# Substitutions in a minibinder against a hydrogenase maturation protease

Target, the hydrogenase maturation protease of Thiobacillus denitrificans: MSRVRIFGIGSSSGDDQAGWLTIDALLAAGLQCDDAMVIEKLDRPGANLIPLLDNTAWVILVDAMQGSGPAGRIQRFDQKDWPRYTKGLSTHGFGVIDALSLARELGRLPSRIDLYRIEIGSANPGEQAGDDIQAAAQQLARCIAADLIATLLQA

Starting minibinder, 89 residues: EKSVFKALQDFADRMFDRADDLDDEDLEEFRSALRVVKKFTDDEELKEEIEGILDDNGDANDLFPAFNPFLDEEGGDGDFDDDDDDDDD

In silico complex, binder last:
Amino acid sequence: MSRVRIFGIGSSSGDDQAGWLTIDALLAAGLQCDDAMVIEKLDRPGANLIPLLDNTAWVILVDAMQGSGPAGRIQRFDQKDWPRYTKGLSTHGFGVIDALSLARELGRLPSRIDLYRIEIGSANPGEQAGDDIQAAAQQLARCIAADLIATLLQA
Amino acid sequence: EKSVFKALQDFADRMFDRADDLDDEDLEEFRSALRVVKKFTDDEELKEEIEGILDDNGDANDLFPAFNPFLDEEGGDGDFDDDDDDDDD
């Protein structure tokens, strides 16, 4: 009954497409949606992410956020690292980490959550994502695909 | 549960700290969080409280005082007396 859901979280604005571009790269690499695997783009769902975690053993999240490092930097956050996710930034709105923290208090977290963040620069409406962001999305998609393959071979 | 209520308060506090720029989308984001909590919480008192807040039209004048009692105490910080960026006139 193992199910995996892979959500690219972002918007259509510039570098904030990073999560969506990662989804595009996964699909281009040949991964297919079926009853056991969901691969979707989410338009910054806020708290509405929480119902999407239900009835799923393994959720992979790809988010984009402006950090202090170079644009295109990829980081993975284990649950113990969630308090550091927004370190040094004042968050606007209900972000992925807010949704995950609330889901934890509600007892609605899946057994396994992999949270990735691509650090971004410009997110202005109408802009394309920068070359560094497009390259990061391709690299992250390769990493996620490899992890999926390795996990399925062990199952 | 009181842990869930505190999570909502913490989010409301962060929104209030940015009150200068709150718009209808920000308030709807908070309403969405309330609806999710109502759907999943086992705390019947919290469900009823959230239902009441949402039934009262859920604008800024209703949302912040109901979840952040600090907004009702104007003796603290002058920046909070007006809360004019969240359209709570």

The target site combines nonpolar residues in helices (Ala47, Ile50, Pro51, Leu102, Leu106) with a loop carrying His92, Gly93 and Phe94. Its charged residues include Asp98, Glu105 and Arg108. The binder meets this surface with its first two helices. All structures and outcomes here are computed rather than measured, with changes in binding reflecting how a structure prediction model rates each interface.

## Valine 4 to leucine

Changing valine 4 to leucine in the binder's first helix ranks worse than the starting sequence. Both side chains rest against target Glu105 and Leu106, so the longer one finds no new partner. The contacts do not explain the loss.

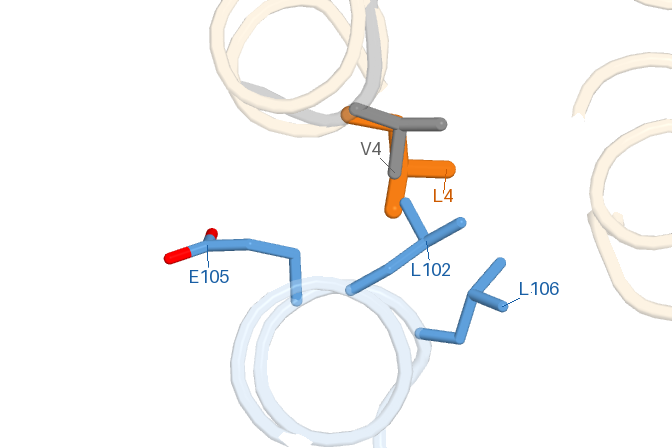
Valine 4 to leucine, with the old side chain gray, the new one orange, and target Leu102, Glu105 and Leu106 blue. In every panel, a dashed line is a polar contact in that particular model; some don't hold up in repeat predictions, and the text doesn't count them.

## Glutamate 29 to arginine

Computed binding falls sharply with glutamate 29 to arginine. In the second helix, the glutamate lies against target Gly93 and Phe94 and hydrogen-bonds to the Phe94 backbone. The mutant cannot be placed reliably. A longer, positive side chain probably cannot replace that hydrogen bond.

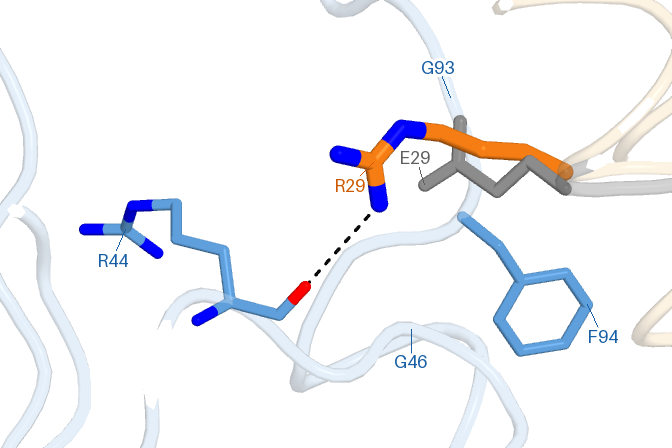
Glutamate 29 to arginine, with target Arg44, Gly46, Gly93 and Phe94.

## Serine 3 to threonine, serine 32 to threonine, alanine 33 to phenylalanine

Together these substitutions rank far worse. Binder Phe33 keeps the alanine's contact with target Phe94 and reaches Leu102, but binder Thr3 only grazes target Glu105, and binder Phe11 loses target Gly93. Position 32 stays marginal. The large ring may crowd the interface, though its effect is not isolated.

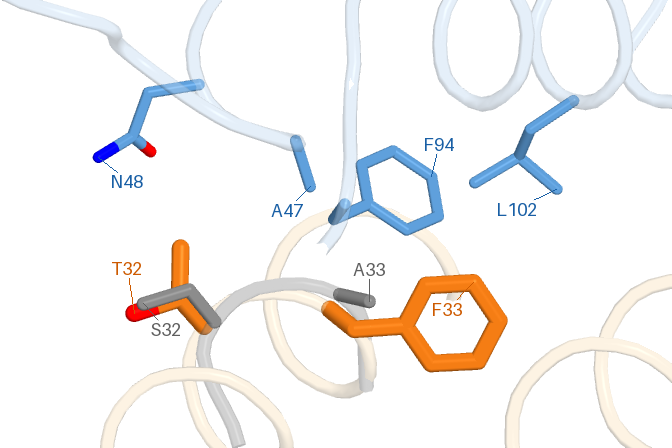
Alanine 33 to phenylalanine and serine 32 to threonine, with target Ala47, Asn48, Phe94 and Leu102.

## Valine 37 to tyrosine

Valine 37 to tyrosine, in the second helix, is predicted to destabilize the complex. Contact with target Leu102 persists, and binder Ala7 even gains contact with that leucine and a backbone hydrogen bond to target Glu105. These additions leave the decline unexplained, although the ring may be too bulky here.

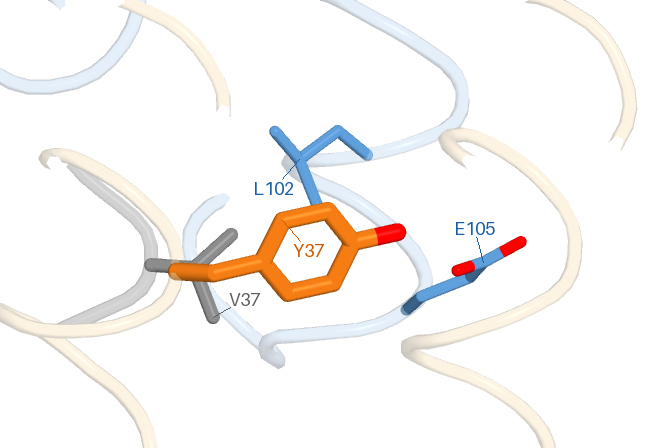
Valine 37 to tyrosine, with target Leu102 and Glu105.

## Arginine 18 to lysine

With arginine 18 to lysine, computed binding is about the same, and the parent sequence stays. The arginine, in the first helix, leans on target His92, whereas the lysine has no steady partner. That contact appears to contribute little.

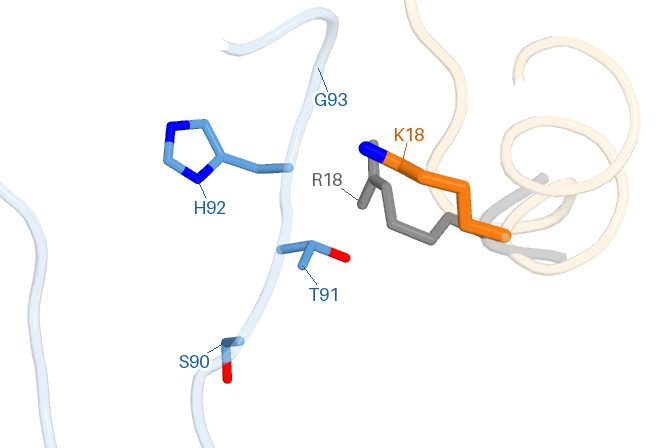
Arginine 18 to lysine, with target Ser90, Thr91, His92 and Gly93.

## Glutamate 29 to proline

The glutamate 29 to proline mutant ranks worse. Proline only brushes target Phe94, giving up the hydrogen bond to its backbone and the contact with target Gly93. Losing this hold on the loop is a likely cause, and proline may also strain the binder's helix.

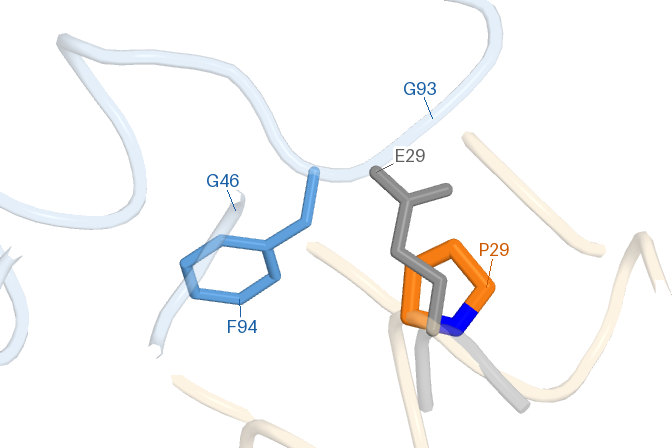
Glutamate 29 to proline, with target Gly46, Gly93 and Phe94.

## Valine 4 to isoleucine, valine 36 to alanine, phenylalanine 40 to glutamine

This combination is predicted to destabilize the complex severely, and no dependable binding arrangement emerges. In the parent sequence, Val4 meets target Glu105 and Leu106, Val36 meets target Ala47 and Ile50, and Phe40 covers target Ile50, Pro51, Leu106 and Arg108. Shrinking position 36 and making position 40 polar plausibly strips away hydrophobic packing, but no single substitution can be blamed.

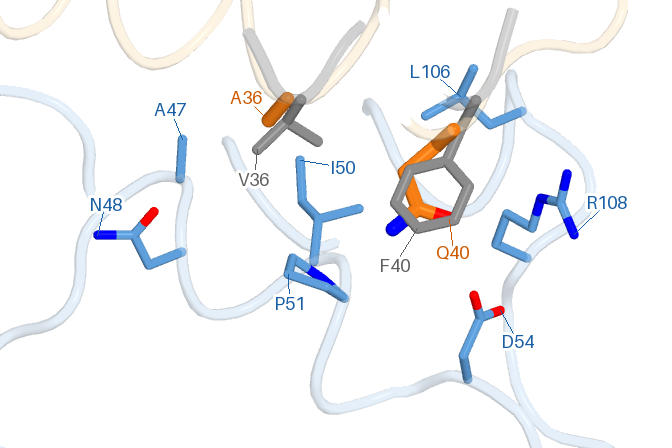
Phenylalanine 40 to glutamine and valine 36 to alanine, with target residues including Ala47, Ile50, Pro51 and Leu106.

## Alanine 33 to valine

Computed binding goes up with alanine 33 to valine, and this mutant becomes the parent sequence. From the second helix, alanine contacts only target Phe94, while valine also reaches target Ala47. Its added methyl groups seem to fill a small nonpolar space, one that the earlier phenylalanine may have overfilled.

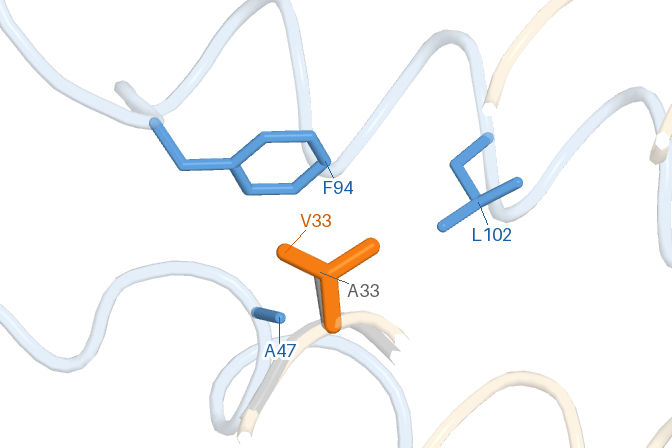
Alanine 33 to valine, with target Ala47, Phe94 and Leu102.

## Glutamate 1 to serine, alanine 7 to valine, phenylalanine 40 to tyrosine

These substitutions are predicted to stabilize the complex, and all three join Val33 in the parent sequence. Binder Tyr40 retains the ring's contacts with target Ile50, Pro51, Leu106 and Arg108, and adds a hydrogen bond to target Asp54, whose carboxylate suits a hydroxyl donor. In the first helix, Val7 settles against target Leu102, which alanine hardly reached.

Position 1 has no steady contact either way, and binder Asp26 loses its hydrogen bond to target His92. Positions 7 and 40 are the likely contributors, but their shares cannot be separated.

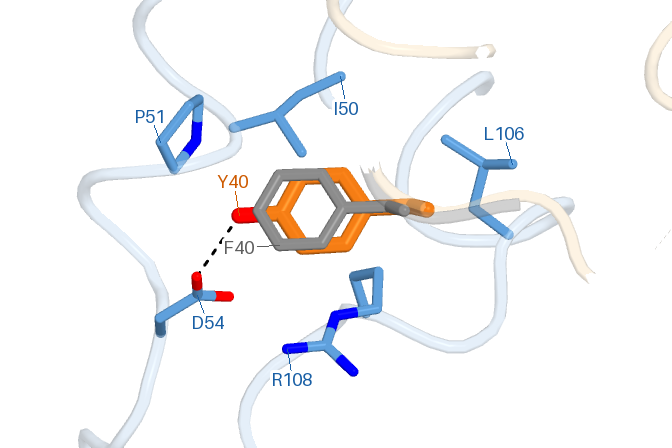
Phenylalanine 40 to tyrosine, with target Ile50, Pro51, Asp54, Leu106 and Arg108.

## Glutamate 29 to tyrosine, aspartate 81 to glutamine, aspartate 87 to glutamine

Against the new parent sequence, this mutant ranks worse. Binder Tyr29 still touches target Gly93 but loses both the packing and the hydrogen bond with target Phe94. Positions 81 and 87, in the binder's acidic tail, have no lasting contact before or after. Position 29 is the probable cause, in line with its single mutants, though the tail also loses charge.

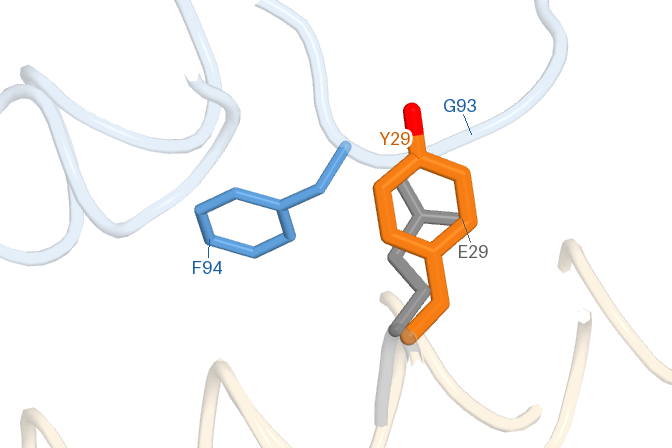
Glutamate 29 to tyrosine, with target Gly93 and Phe94.

## Arginine 18 to lysine, valine 37 to alanine, lysine 38 to alanine

The ranking is essentially unchanged by this set, which is not carried forward. Binder Lys18 here maintains contact with target His92, and position 38 stays off the interface. Binder Ala37 gives up target Leu102 and only skims Leu106, suggesting that the valine's packing is dispensable in this background.

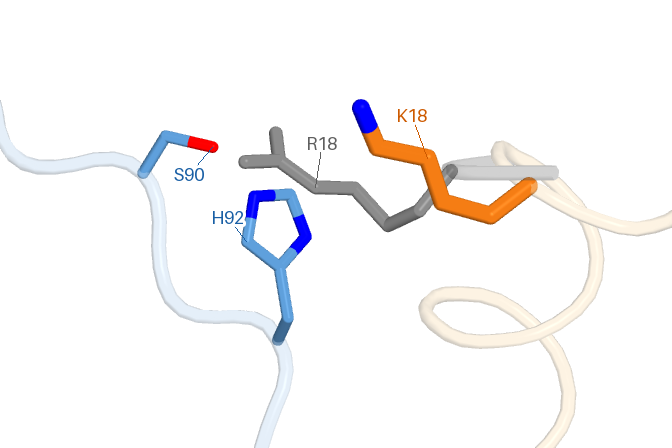
Arginine 18 to lysine, with target Ser90 and His92.

## Valine 4 to tyrosine, arginine 14 to proline, aspartate 79 to glutamate

Computed binding drops steeply for this mutant. In the parent sequence, Arg14 forms a salt bridge with target Asp98 and hydrogen bonds to target Thr91 and the Gly93 backbone. Proline makes none of these and may distort the first helix. Binder Tyr4 stays on target Leu106 and hydrogen-bonds to its backbone, but leaves Glu105. Position 79 has no steady partner in either form.

The binder also shifts. Its Ser3 releases target Glu105, which pairs with binder Lys2 instead, its Val7 moves from target Leu102 to Glu105, and its Val33 picks up that leucine. Losing the arginine is a plausible main cause, though it is not tested alone.

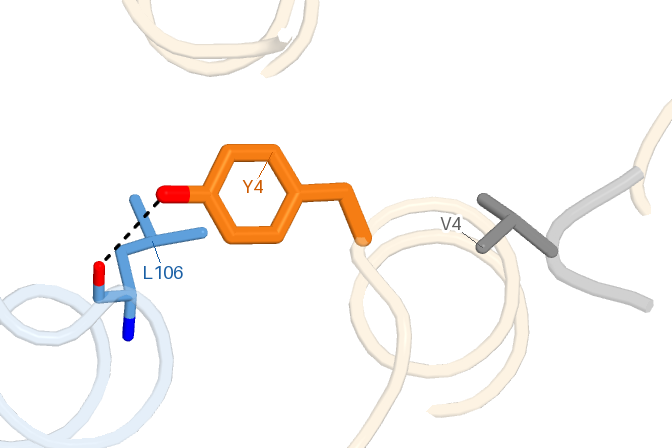
Valine 4 to tyrosine near target Leu106, with the old binder laid onto the new pose.

## Aspartate 13 to lysine

Aspartate 13 to lysine ranks level with the parent sequence and is not kept. Although it neighbours Arg14 in the binder's first helix, neither side chain steadily engages the target, which probably explains why reversing the charge matters so little.

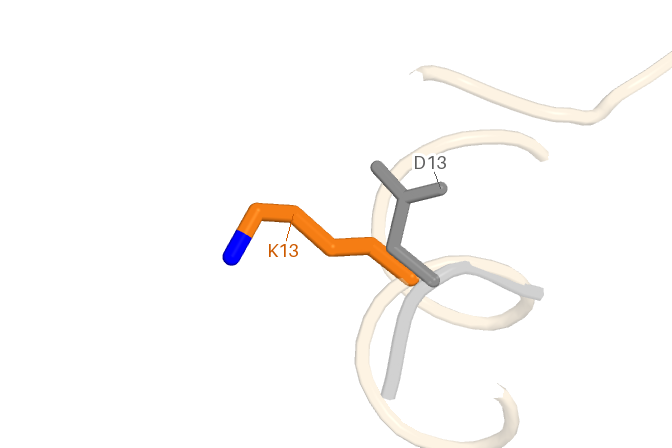
Aspartate 13 to lysine, with no target residue close enough to draw.

## Serine 32 to glutamate

Predicted stability holds about steady with serine 32 to glutamate, so the parent sequence stands. The serine lightly touches target Ala47, and the glutamate just reaches Ala47 and Asn48. This second-helix position appears peripheral enough to accept a charge.

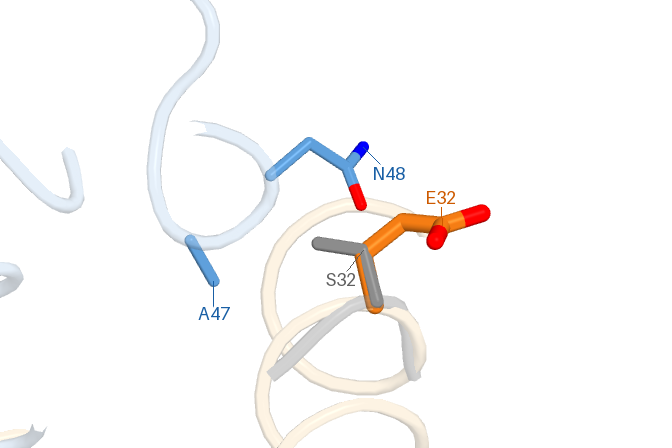
Serine 32 to glutamate, with target Ala47 and Asn48.

## Valine 4 to isoleucine

On its own, valine 4 to isoleucine leaves computed binding about where it was, and valine is retained. Both contact target Glu105 and Leu106. Isoleucine shares valine's branching at the beta carbon, which might explain why it fares better than leucine, although those mutants have different parent sequences.

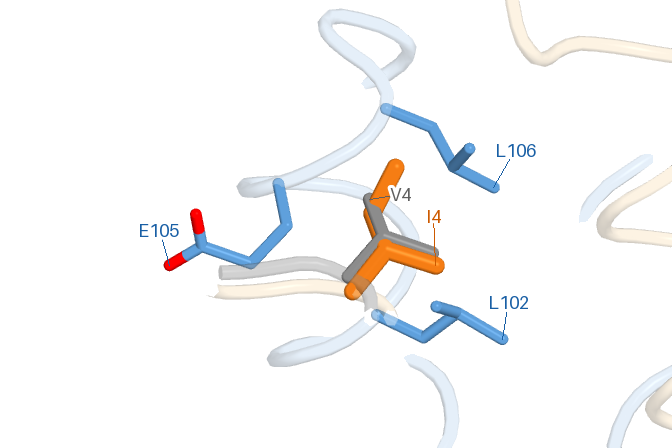
Valine 4 to isoleucine, with target Leu102, Glu105 and Leu106.

## Phenylalanine 70 to tyrosine

Phenylalanine 70 to tyrosine makes no clear difference to the ranking and is not adopted. This binder loop position has no sustained target contact with either ring, so the added hydroxyl presumably has nothing to offer the interface.

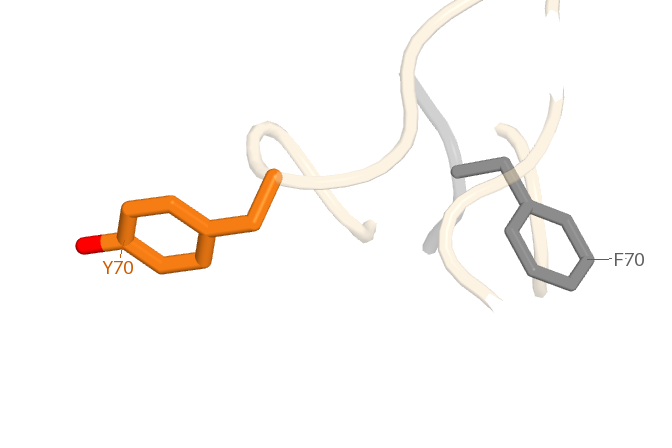
Phenylalanine 70 to tyrosine, with the old binder laid onto the new pose and no target residue close enough to draw.

## Valine 37 to leucine

Computed binding goes down with valine 37 to leucine. The leucine loses target Leu102 and only grazes Leu106, while binder Val4 switches from target Leu106 to Leu102. Alanine at 37 loses the same contact without an evident penalty, and tyrosine keeps it yet ranks worse, so excess bulk is a likelier explanation than the missing contact.

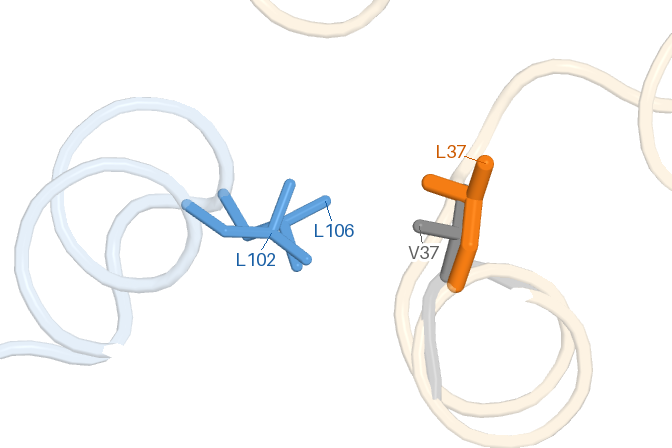
Valine 37 to leucine, with target Leu102 and Leu106.

## Valine 4 to tryptophan, serine 32 to glutamate, threonine 41 to serine

The complex is predicted to be less stable with these substitutions. Binder Trp4 trades valine's packing against target Glu105 and Leu106 for glancing contact with Leu102 and Glu105. Binder Glu32 remains marginal, and loop residue 41 loses its faint touch on target Leu106. Binder Val7 and Leu8 gain target Ser101 and Leu102, respectively. Since Glu32 alone is neutral, the large tryptophan is the leading suspect, though Ser41 may contribute.

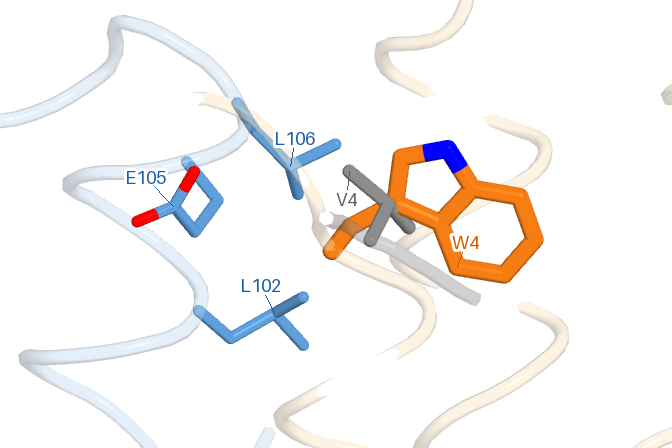
Valine 4 to tryptophan, with target Leu102, Glu105 and Leu106.

## The resulting design and the target's preferences

The best design carries glutamate 1 to serine, alanine 7 to valine, alanine 33 to valine and phenylalanine 40 to tyrosine. It ranks better than the start, and its interface is predicted with confidence.

Final sequence: SKSVFKVLQDFADRMFDRADDLDDEDLEEFRSVLRVVKKYTDDEELKEEIEGILDDNGDANDLFPAFNPFLDEEGGDGDFDDDDDDDDD

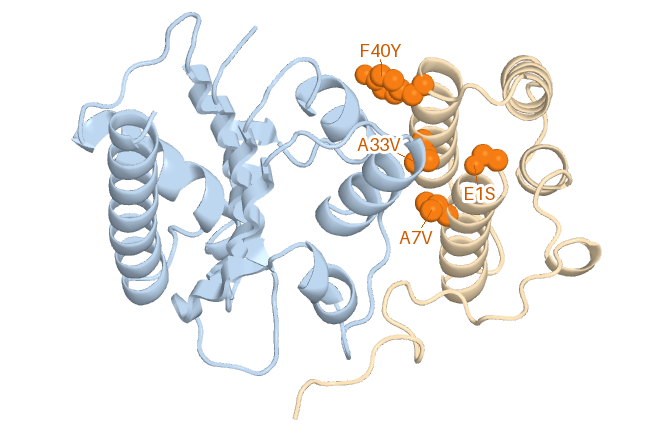
The final complex, with the target pale blue, the binder pale orange and the side chains that differ from the start as orange spheres.

The predictions favor compact hydrophobic side chains against the target's helices: valine at binder positions 4, 7, 33, 36 and 37. Val33, beside target Ala47 and Phe94, is the only gain traced to a single substitution. Position 4 also accepts isoleucine, and 37 tolerates alanine in combination. At 40, the favored design has an aromatic ring covering target Ile50, Pro51 and Leu106, with a hydroxyl for Asp54.

Along the target's loop, the models favor binder Glu29 for its hydrogen bond to the target Phe94 backbone. They also retain binder Phe11 against target Gly93 and Phe94, and binder Arg14 linking that loop with target Asp98. Elsewhere, binder Ser3 supplies a hydrogen bond to target Glu105. The single substitutions at binder positions 13, 18, 32 and 70 make little difference.

The predictions argue against leucine or aromatic residues at binder positions 4 and 37, and against replacing Glu29. On the weaker evidence of combined substitutions, they also disfavor proline at 14, phenylalanine at 33, and removing hydrophobic surface from 36 and 40 together.